The starting design is a 94-residue helical minibinder that rests its second and third helices against the strands and neighboring loops of its target, a PhnB-like domain-containing protein from Actinomycetes. Every structure and outcome here is a computed prediction, untested by experiment.

Target sequence: MTTKFNPYVVFWGNARQAMEFYQRVFGGTLTLTTYGELGRQHPDGADKIVHGVLDTDIGFTLMGADAPPEIAQTSSTNVALFVSGTDADTMHGYWKQLSDGGSVLDPLAKQDWGNEKGACKDGFGTSWLVEIVQPRS

Starting binder: HELSEDDAAEVADLDRRFARLMRRFADAAEDAQRNGASPNMRVVLPAAFFIGDIYLDIMRKLRRGEGDAAELRKRARIAVRILESLAENNLPDS

The two are predicted to dock like this:
């Protein structure tokens, strides 16, 4: 494989909490590096995350960091992470955990073509699409 | 004084790895300029160049003998590993 694509999510102070939450949702090995470990300051403290990596148990890598102080927090609304699968119990579990404490944009519901699909923003501001795919063509 | 042969070899290895990584990110940035950045690359490329600036600052201090050389080498290792993580997870091989 010559091209890779893994999500990188920007936070503004709560990357540790967010990445630990995603570890609880998806499982896997979480590695966090702080600004302090590189000898850098962040206005909210040296314990803020300069780079985080979650190698999930489900085969993708999720990365994240607290933005450096030079980057003003702005609204960015046109990117969502899309998780799909065929195991309904697993997918409903993801939906419940991701949507709890956040906001539901589209409730997880059966579509005209048979799949279930929903959209939410989690408590850390990350937008998600969750789809339960019917295994037949 | 403060750099043994093993420490100097480590610094040279880090600089070679850093140079290769930054060439890969620079190539990716040029491709993004020509062909449009994917949503992922719009985040990964600034992150890589931010860490790259940190590495360059660490190495300037190390070359000038400013600060604790062992601590600076440790930070340089961490910076390169972050760049490797960004590249491994987001850039095509070689």
């Amino acid at each position: 494989m010559t091209t890779k694509f893994n999500p990188y999510v920007v936070f503004w102070g709560n990357a540790r909490q967010a990445m630990e939450f995603y570890q609880r949702v998806f499982g896997g090995t979480l590695t966090l590096t702080t600004y302090g470990e590189l000898g850098r300051q962040h206005p909210d403290g040296a314990d803020k995350i300069v780079h985080g990596v979650l190698d999930t148990d489900i085969g993708f890598t999720l990365m994240g960091a607290d933005a450096p102080p030079e980057i003003a927090q702005t609204s960015s609304t046109n990117v969502a992470l899309f998780v799909s699968g065929t195991d309904a119990d697993t997918m409903h579990g993801y939906w419940k955990q991701l949507s709890d404490g956040g906001s539901v944009l589209d409730p997880l519901a059966k579509q005209d073509w048979g799949n279930e699909k929903g959209a939410c923003k989690d408590g850390f501001g990350t937008s998600w699409l969750v789809e339960i795919v019917q295994p037949r063509s | 004084h403060e750099l043994s042969e093993d420490d100097a070899a480590e610094v040279a290895d880090l600089d070679r790895r850093f140079a290769r990584l930054m060439r890969r990110f620079a190539d990716a940035a040029e491709d993004a300029q020509r062909n449009g950045a994917s949503p992922n690359m719009r985040v990964v490329l600034p992150a890589a160049f931010f860490i790259g600036d940190i590495y360059l600052d660490i190495m300037r201090k190390l070359r000038r003998g400013e600060g604790d050389a062992a601590e600076l080498r440790k930070r340089a290792r961490i910076a390169v590993r972050i760049l490797e993580s960004l590249a491994e997870n987001n850039l095509p091989d070689s």

The binder's Asn40, Val43 and Val44 lie along the target's stretch from Phe5 to Val10. Farther along, its Phe50 meets target Tyr35 and Pro68, and its Asp57 forms a salt bridge with target Arg40. The third helix covers the target's Leu38 and His51.

## Candidate 1: position 75

With tyrosine in place of Arg75, the binder's predicted affinity falls. Arg75, in the third helix, lies against target Leu38 and Gly39. A rigid ring may fit there less well than a flexible chain, but the variant cannot be placed reliably enough to tell.

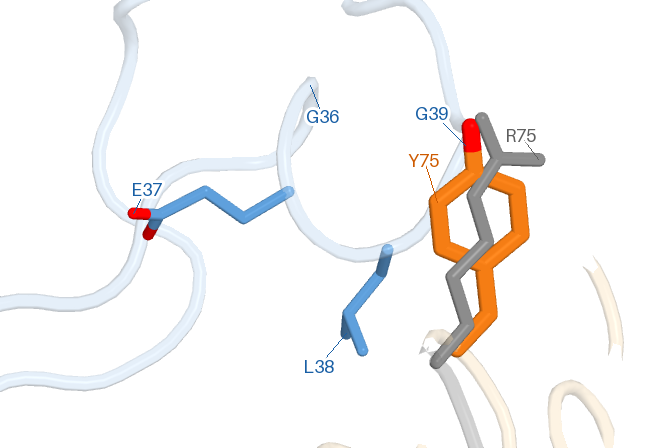
Tyrosine (orange) in place of binder Arg75 (gray), with target residues Gly36 to Gly39 in blue. Here and below, any dashes link polar atoms that lie close in one sampled model; some don't hold up in repeat predictions, and the text doesn't count them.

## Candidate 2: positions 46 and 88

Glutamine in place of Pro46 and tryptophan in place of Glu88 give a firmer predicted hold than the running best, so far the starting design. Gln46 reaches target Ile71, whereas proline had no lasting contact. In the binder's tail, Trp88 keeps the backbone hydrogen bond to target Lys4 and trades a salt bridge for packing against it. Removing proline may also steady the second helix, though neither replacement can be credited alone. Both carry forward.

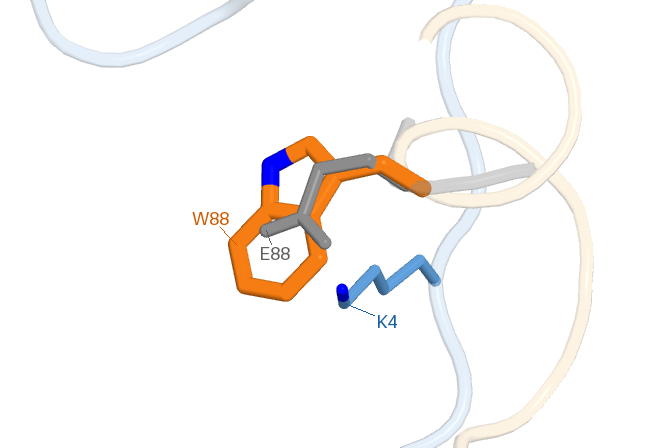
Tryptophan in place of binder Glu88, beside target Lys4.

## Candidate 3: positions 40 and 44

The sequence with leucine in place of Asn40 and isoleucine in place of Val44 is predicted to bind far more loosely. Asn40 hydrogen-bonds to the target backbone at Asn6 and Tyr8, while Val44 touches target Tyr8. The variant has no dependable pose. Leucine's side chain cannot make those bonds, but either replacement could be responsible.

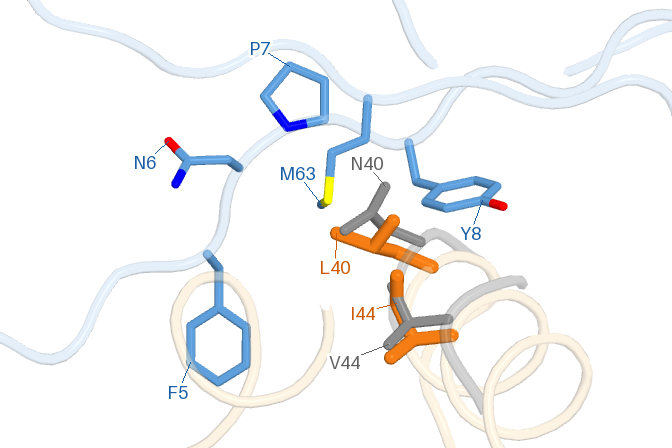
Leucine and isoleucine in place of binder Asn40 and Val44, with target Phe5 to Tyr8 and Met63.

## Candidate 4: positions 50 and 91

With tyrosine in place of Phe50 and glutamine in place of Leu91, computed affinity rises. The new ring keeps target Tyr35 and Pro68 but loses target Val50, and binder Trp88 stops packing against target Lys4. Position 91, in the tail, has no consistent partner before or after. The contacts do not explain the gain, but both replacements join the running best.

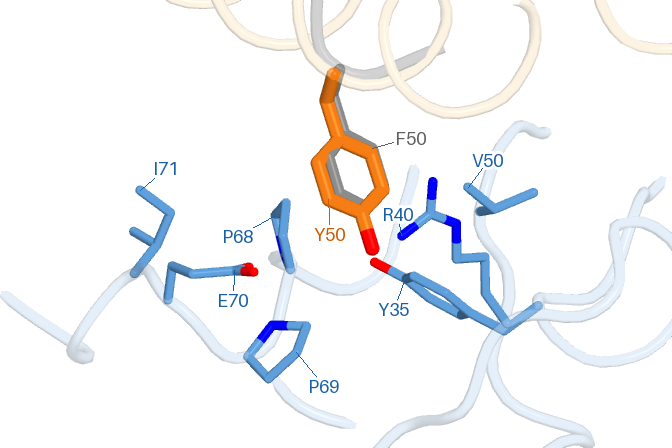
Tyrosine in place of binder Phe50, among target Tyr35, Arg40, Val50 and Pro68.

## Candidate 5: position 40

Judged against the running best, leucine in place of Asn40 leaves a far looser modelled hold. Leucine touches the target's Phe5, Pro7 and Tyr8, but the hydrogen bond to the Tyr8 backbone disappears. Since this replacement comes alone, it suggests that greasy contact cannot make up for depriving a backbone group of its polar partner.

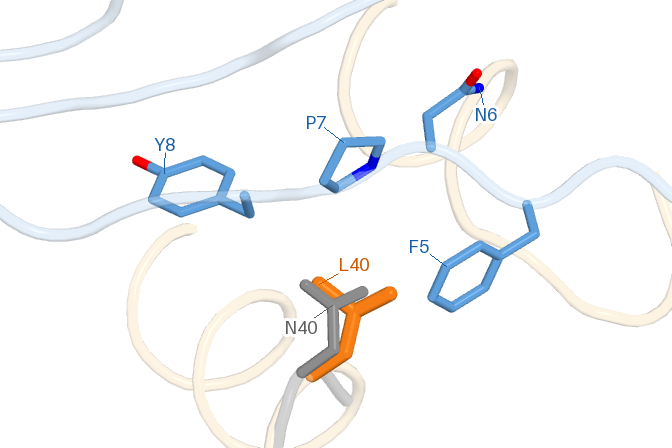
Leucine in place of binder Asn40, alongside target Phe5 to Tyr8.

## Candidate 6: position 90

The sequence with histidine in place of Asn90 is expected to bind more tightly. In the tail, asparagine only grazes target Asn6 and Met63, and histidine only grazes target Thr2. Such faint contacts offer no clear explanation. His90 is kept.

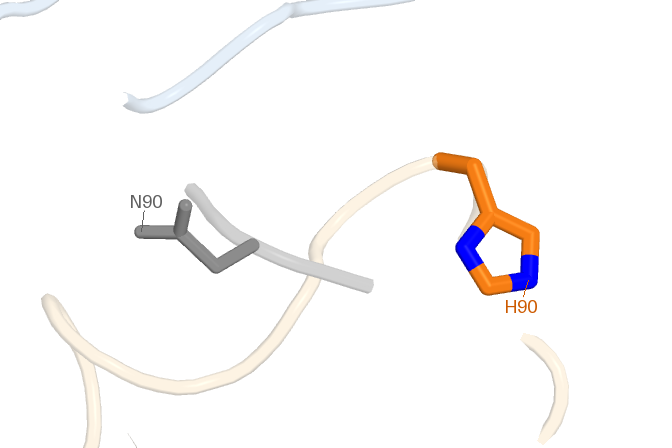
Histidine in place of binder Asn90, with the old binder overlaid on the new pose.

## Candidate 7: positions 75 and 82

With serine in place of Arg75 and asparagine in place of Ile82, predicted affinity drops sharply. Arg75 covers target Leu38 and Gly39, and Ile82 sits against target Thr33 and His51. Short polar side chains plausibly give up that packing, but the new pose is uncertain and the effects cannot be separated.

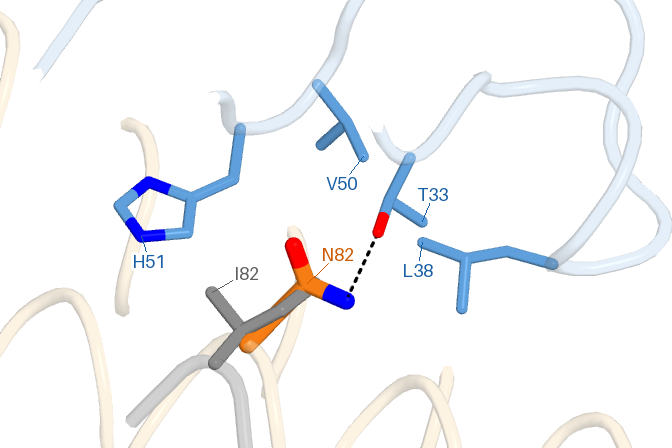
Asparagine in place of binder Ile82, near target Thr33, Leu38, Val50 and His51.

## Candidate 8: position 50

Phenylalanine in place of Tyr50 leaves the computed hold about as firm as before. The ring still meets target Tyr35 and Pro68 and adds target Arg40 and Val50. The hydroxyl seems to matter little, hinting that Gln91 contributed to candidate 4's gain. The running best retains Tyr50.

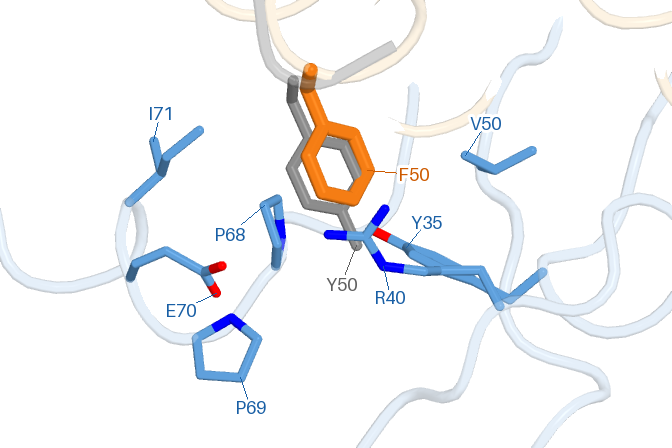
Phenylalanine in place of binder Tyr50, among target Tyr35, Arg40, Val50 and Pro68.

## Candidate 9: positions 50 and 75

A binder with glycine in place of Tyr50 and lysine in place of Arg75 is predicted to bind much more loosely. No trustworthy pose emerges. Glycine removes the ring lying against target Tyr35 and Pro68 and may loosen the helix, while lysine keeps the charge but may fit differently against target Leu38.

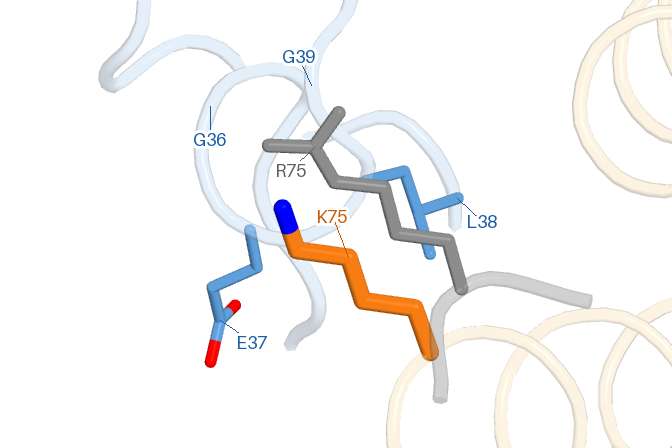
Lysine in place of binder Arg75, beside target Gly36 to Gly39.

## Candidate 10: position 43

With asparagine in place of Val43, modelled affinity rises. Valine simply touches target Tyr8. Asparagine keeps that contact, reaches target Val10 and hydrogen-bonds to the Tyr8 backbone. Nearby, binder Met41 and Val44 settle against target Phe5, and binder Asn40 against target Val79. The added bond probably helps seat the second helix along the strand, and this becomes the running best.

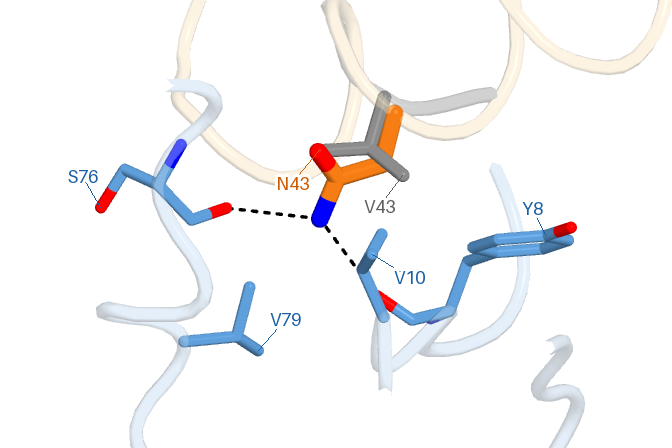
Asparagine in place of binder Val43, with target Tyr8, Val10, Ser76 and Val79.

## Candidate 11: position 90

Against the running best, phenylalanine in place of His90 loosens the predicted hold. Both rings merely brush target Thr3 and Lys4, so the cause may be indirect. Binder Asn89 gains a hydrogen bond to the backbone of target Asn6, but binder Met41 and Val44 leave target Phe5, and binder Asp57 loses its salt bridge.

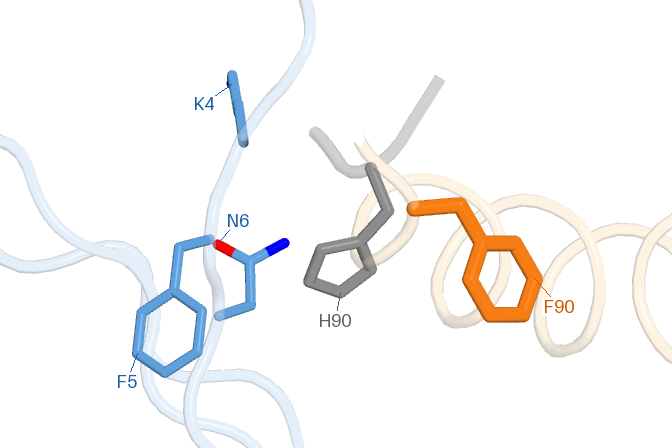
Phenylalanine in place of binder His90, near target Lys4, Phe5 and Asn6.

## Candidate 12: positions 88 and 90

The sequence with arginine in place of Trp88 and asparagine in place of His90 is expected to bind more loosely. Trp88's backbone hydrogen bond, by now to target Asn6, vanishes, and neither new residue stays in touch with the target. Undoing candidate 6 may account for part of the decline, leaving arginine's share unknown.

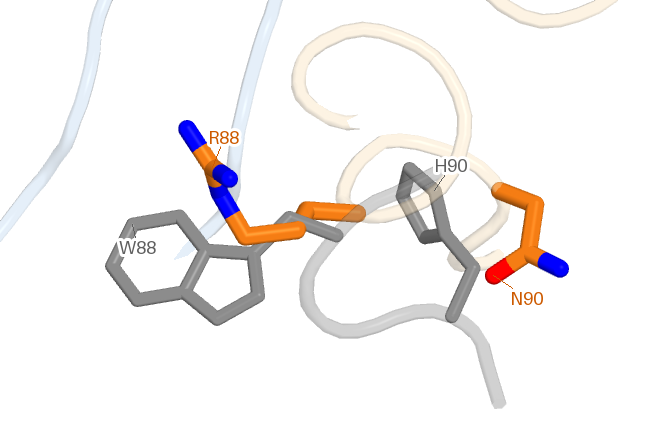
Arginine and asparagine in place of binder Trp88 and His90, with the old binder overlaid on the new pose.

## Candidate 13: positions 40 and 50

With arginine in place of both Asn40 and Tyr50, computed affinity falls steeply. The variant's placement is unreliable, but it gives up both the amide that bonds to the target backbone and the ring against target Tyr35 and Pro68. A long, charged side chain may be a poor substitute at either site.

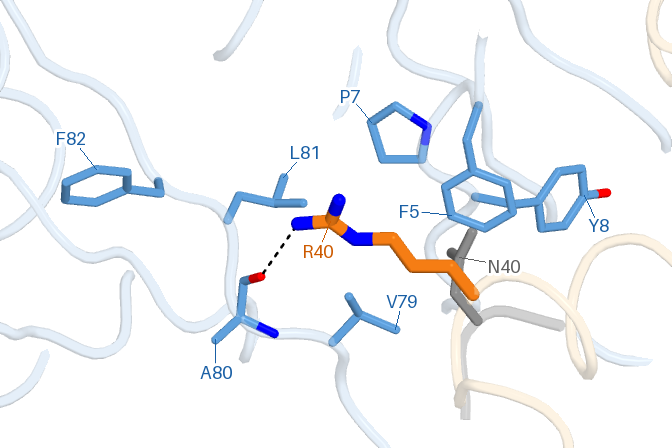
Arginine in place of binder Asn40, with target Phe5, Pro7, Tyr8 and Val79 to Phe82.

## Candidate 14: position 25

Asparagine in place of Phe25 gives a looser modelled hold than the running best. Phe25 reaches from the first helix to target Phe5, and asparagine does not. Binder Met41 and Val44 also lose that ring, and binder Asp57's salt bridge breaks. New hydrogen bonds elsewhere apparently cannot offset these losses.

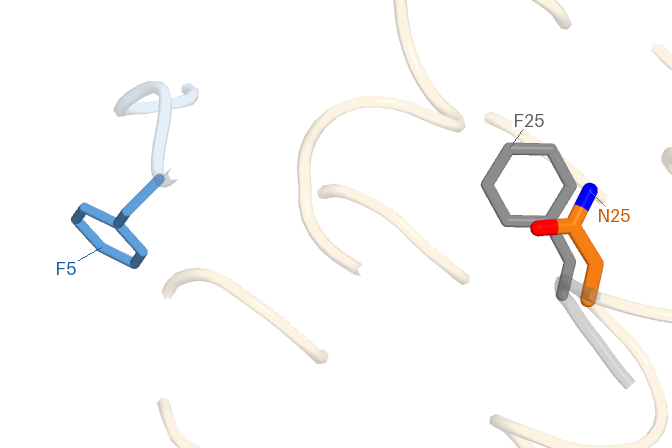
Asparagine in place of binder Phe25, with target Phe5.

## Candidate 15: position 43

A binder with methionine in place of Asn43 is predicted to bind less tightly. Methionine still lies against target Tyr8 and Val10, but the backbone hydrogen bond goes, as does neighboring packing on target Phe5 and Val79. Filling the space appears to be only part of this position's job.

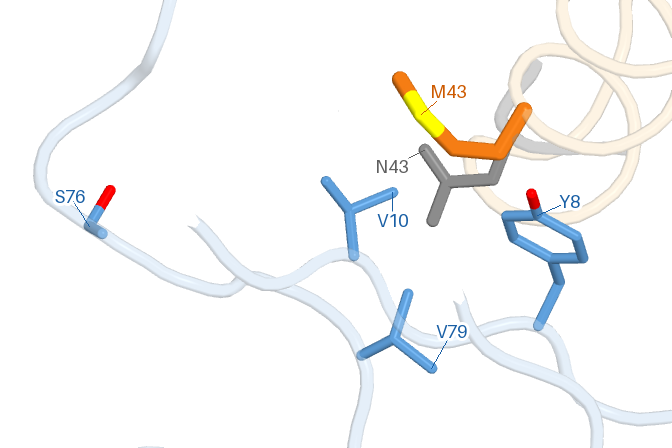
Methionine in place of binder Asn43, with target Tyr8, Val10, Ser76 and Val79.

## Candidate 16: positions 25 and 40

With tyrosine in place of Phe25 and serine in place of Asn40, expected affinity falls. Tyr25 does not keep the contact with target Phe5. Ser40 preserves the hydrogen bond to the target's Tyr8 backbone but lets go of its Asn6, Pro7 and Val79. That surviving bond may be why the decline is milder than with leucine, though either replacement could contribute to the loss.

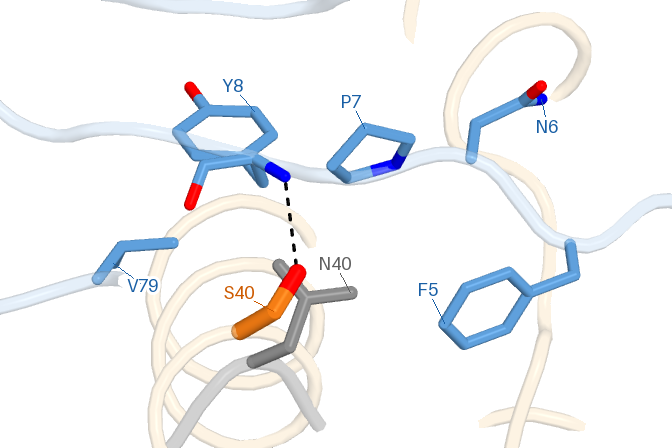
Serine in place of binder Asn40, alongside target Phe5 to Tyr8 and Val79.

## Candidate 17: position 43

Judged against the running best, serine in place of Asn43 gives a looser predicted hold. Serine touches target Tyr8 but neither bonds to its backbone nor reaches target Val10. Together with valine and methionine, this suggests that the site rewards asparagine's combination of reach and polarity.

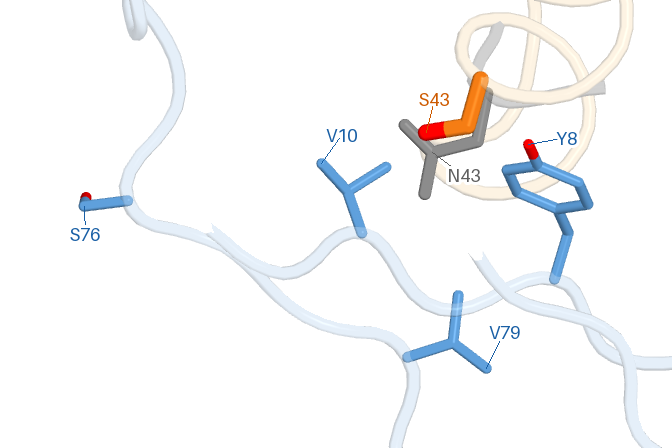
Serine in place of binder Asn43, with target Tyr8, Val10, Ser76 and Val79.

## What this target wants

The overall best is candidate 10, which carries Asn43, Gln46, Tyr50, Trp88, His90 and Gln91. Its interface is modelled with confidence, and it is predicted to bind far better than the starting design.

Final binder: HELSEDDAAEVADLDRRFARLMRRFADAAEDAQRNGASPNMRNVLQAAFYIGDIYLDIMRKLRRGEGDAAELRKRARIAVRILESLAWNHQPDS

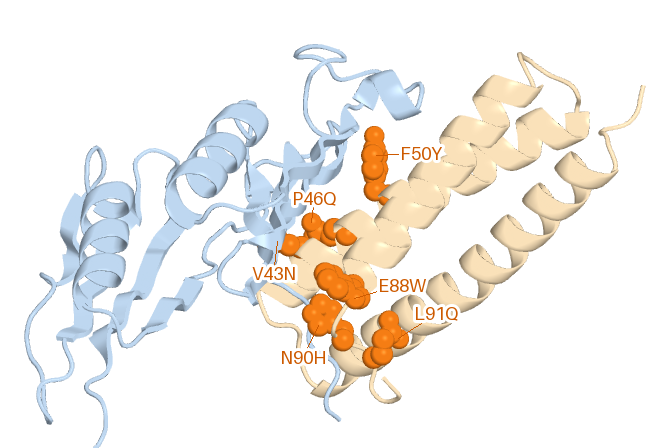
The final complex, with the target pale blue, the binder pale orange and side chains that differ from the start as orange spheres.

The predictions most clearly favor asparagine at binder positions 40 and 43, where short amides hydrogen-bond to the target backbone around Asn6 and Tyr8. Around them they favor hydrophobic cover for target Phe5, supplied by binder Phe25, Met41 and Val44. At binder position 50, phenylalanine and tyrosine serve about equally against target Tyr35 and Pro68.

The best design also keeps Ile54, Arg75 and Ile78 against target Leu38, Asp57 paired with target Arg40, and Ile82, Ser85 and Leu86 around target His51, although only Arg75 among these is varied alone. Gln46 and Trp88 are favored as a pair, and His90 for reasons the contacts leave open.

The predictions argue against trading either key asparagine for a greasy side chain, shortening Asn43 to serine, or putting asparagine at 25, tyrosine at 75 or phenylalanine at 90. Removing the ring at 50 or making Ile82 polar also looks risky, though that evidence comes only from paired replacements.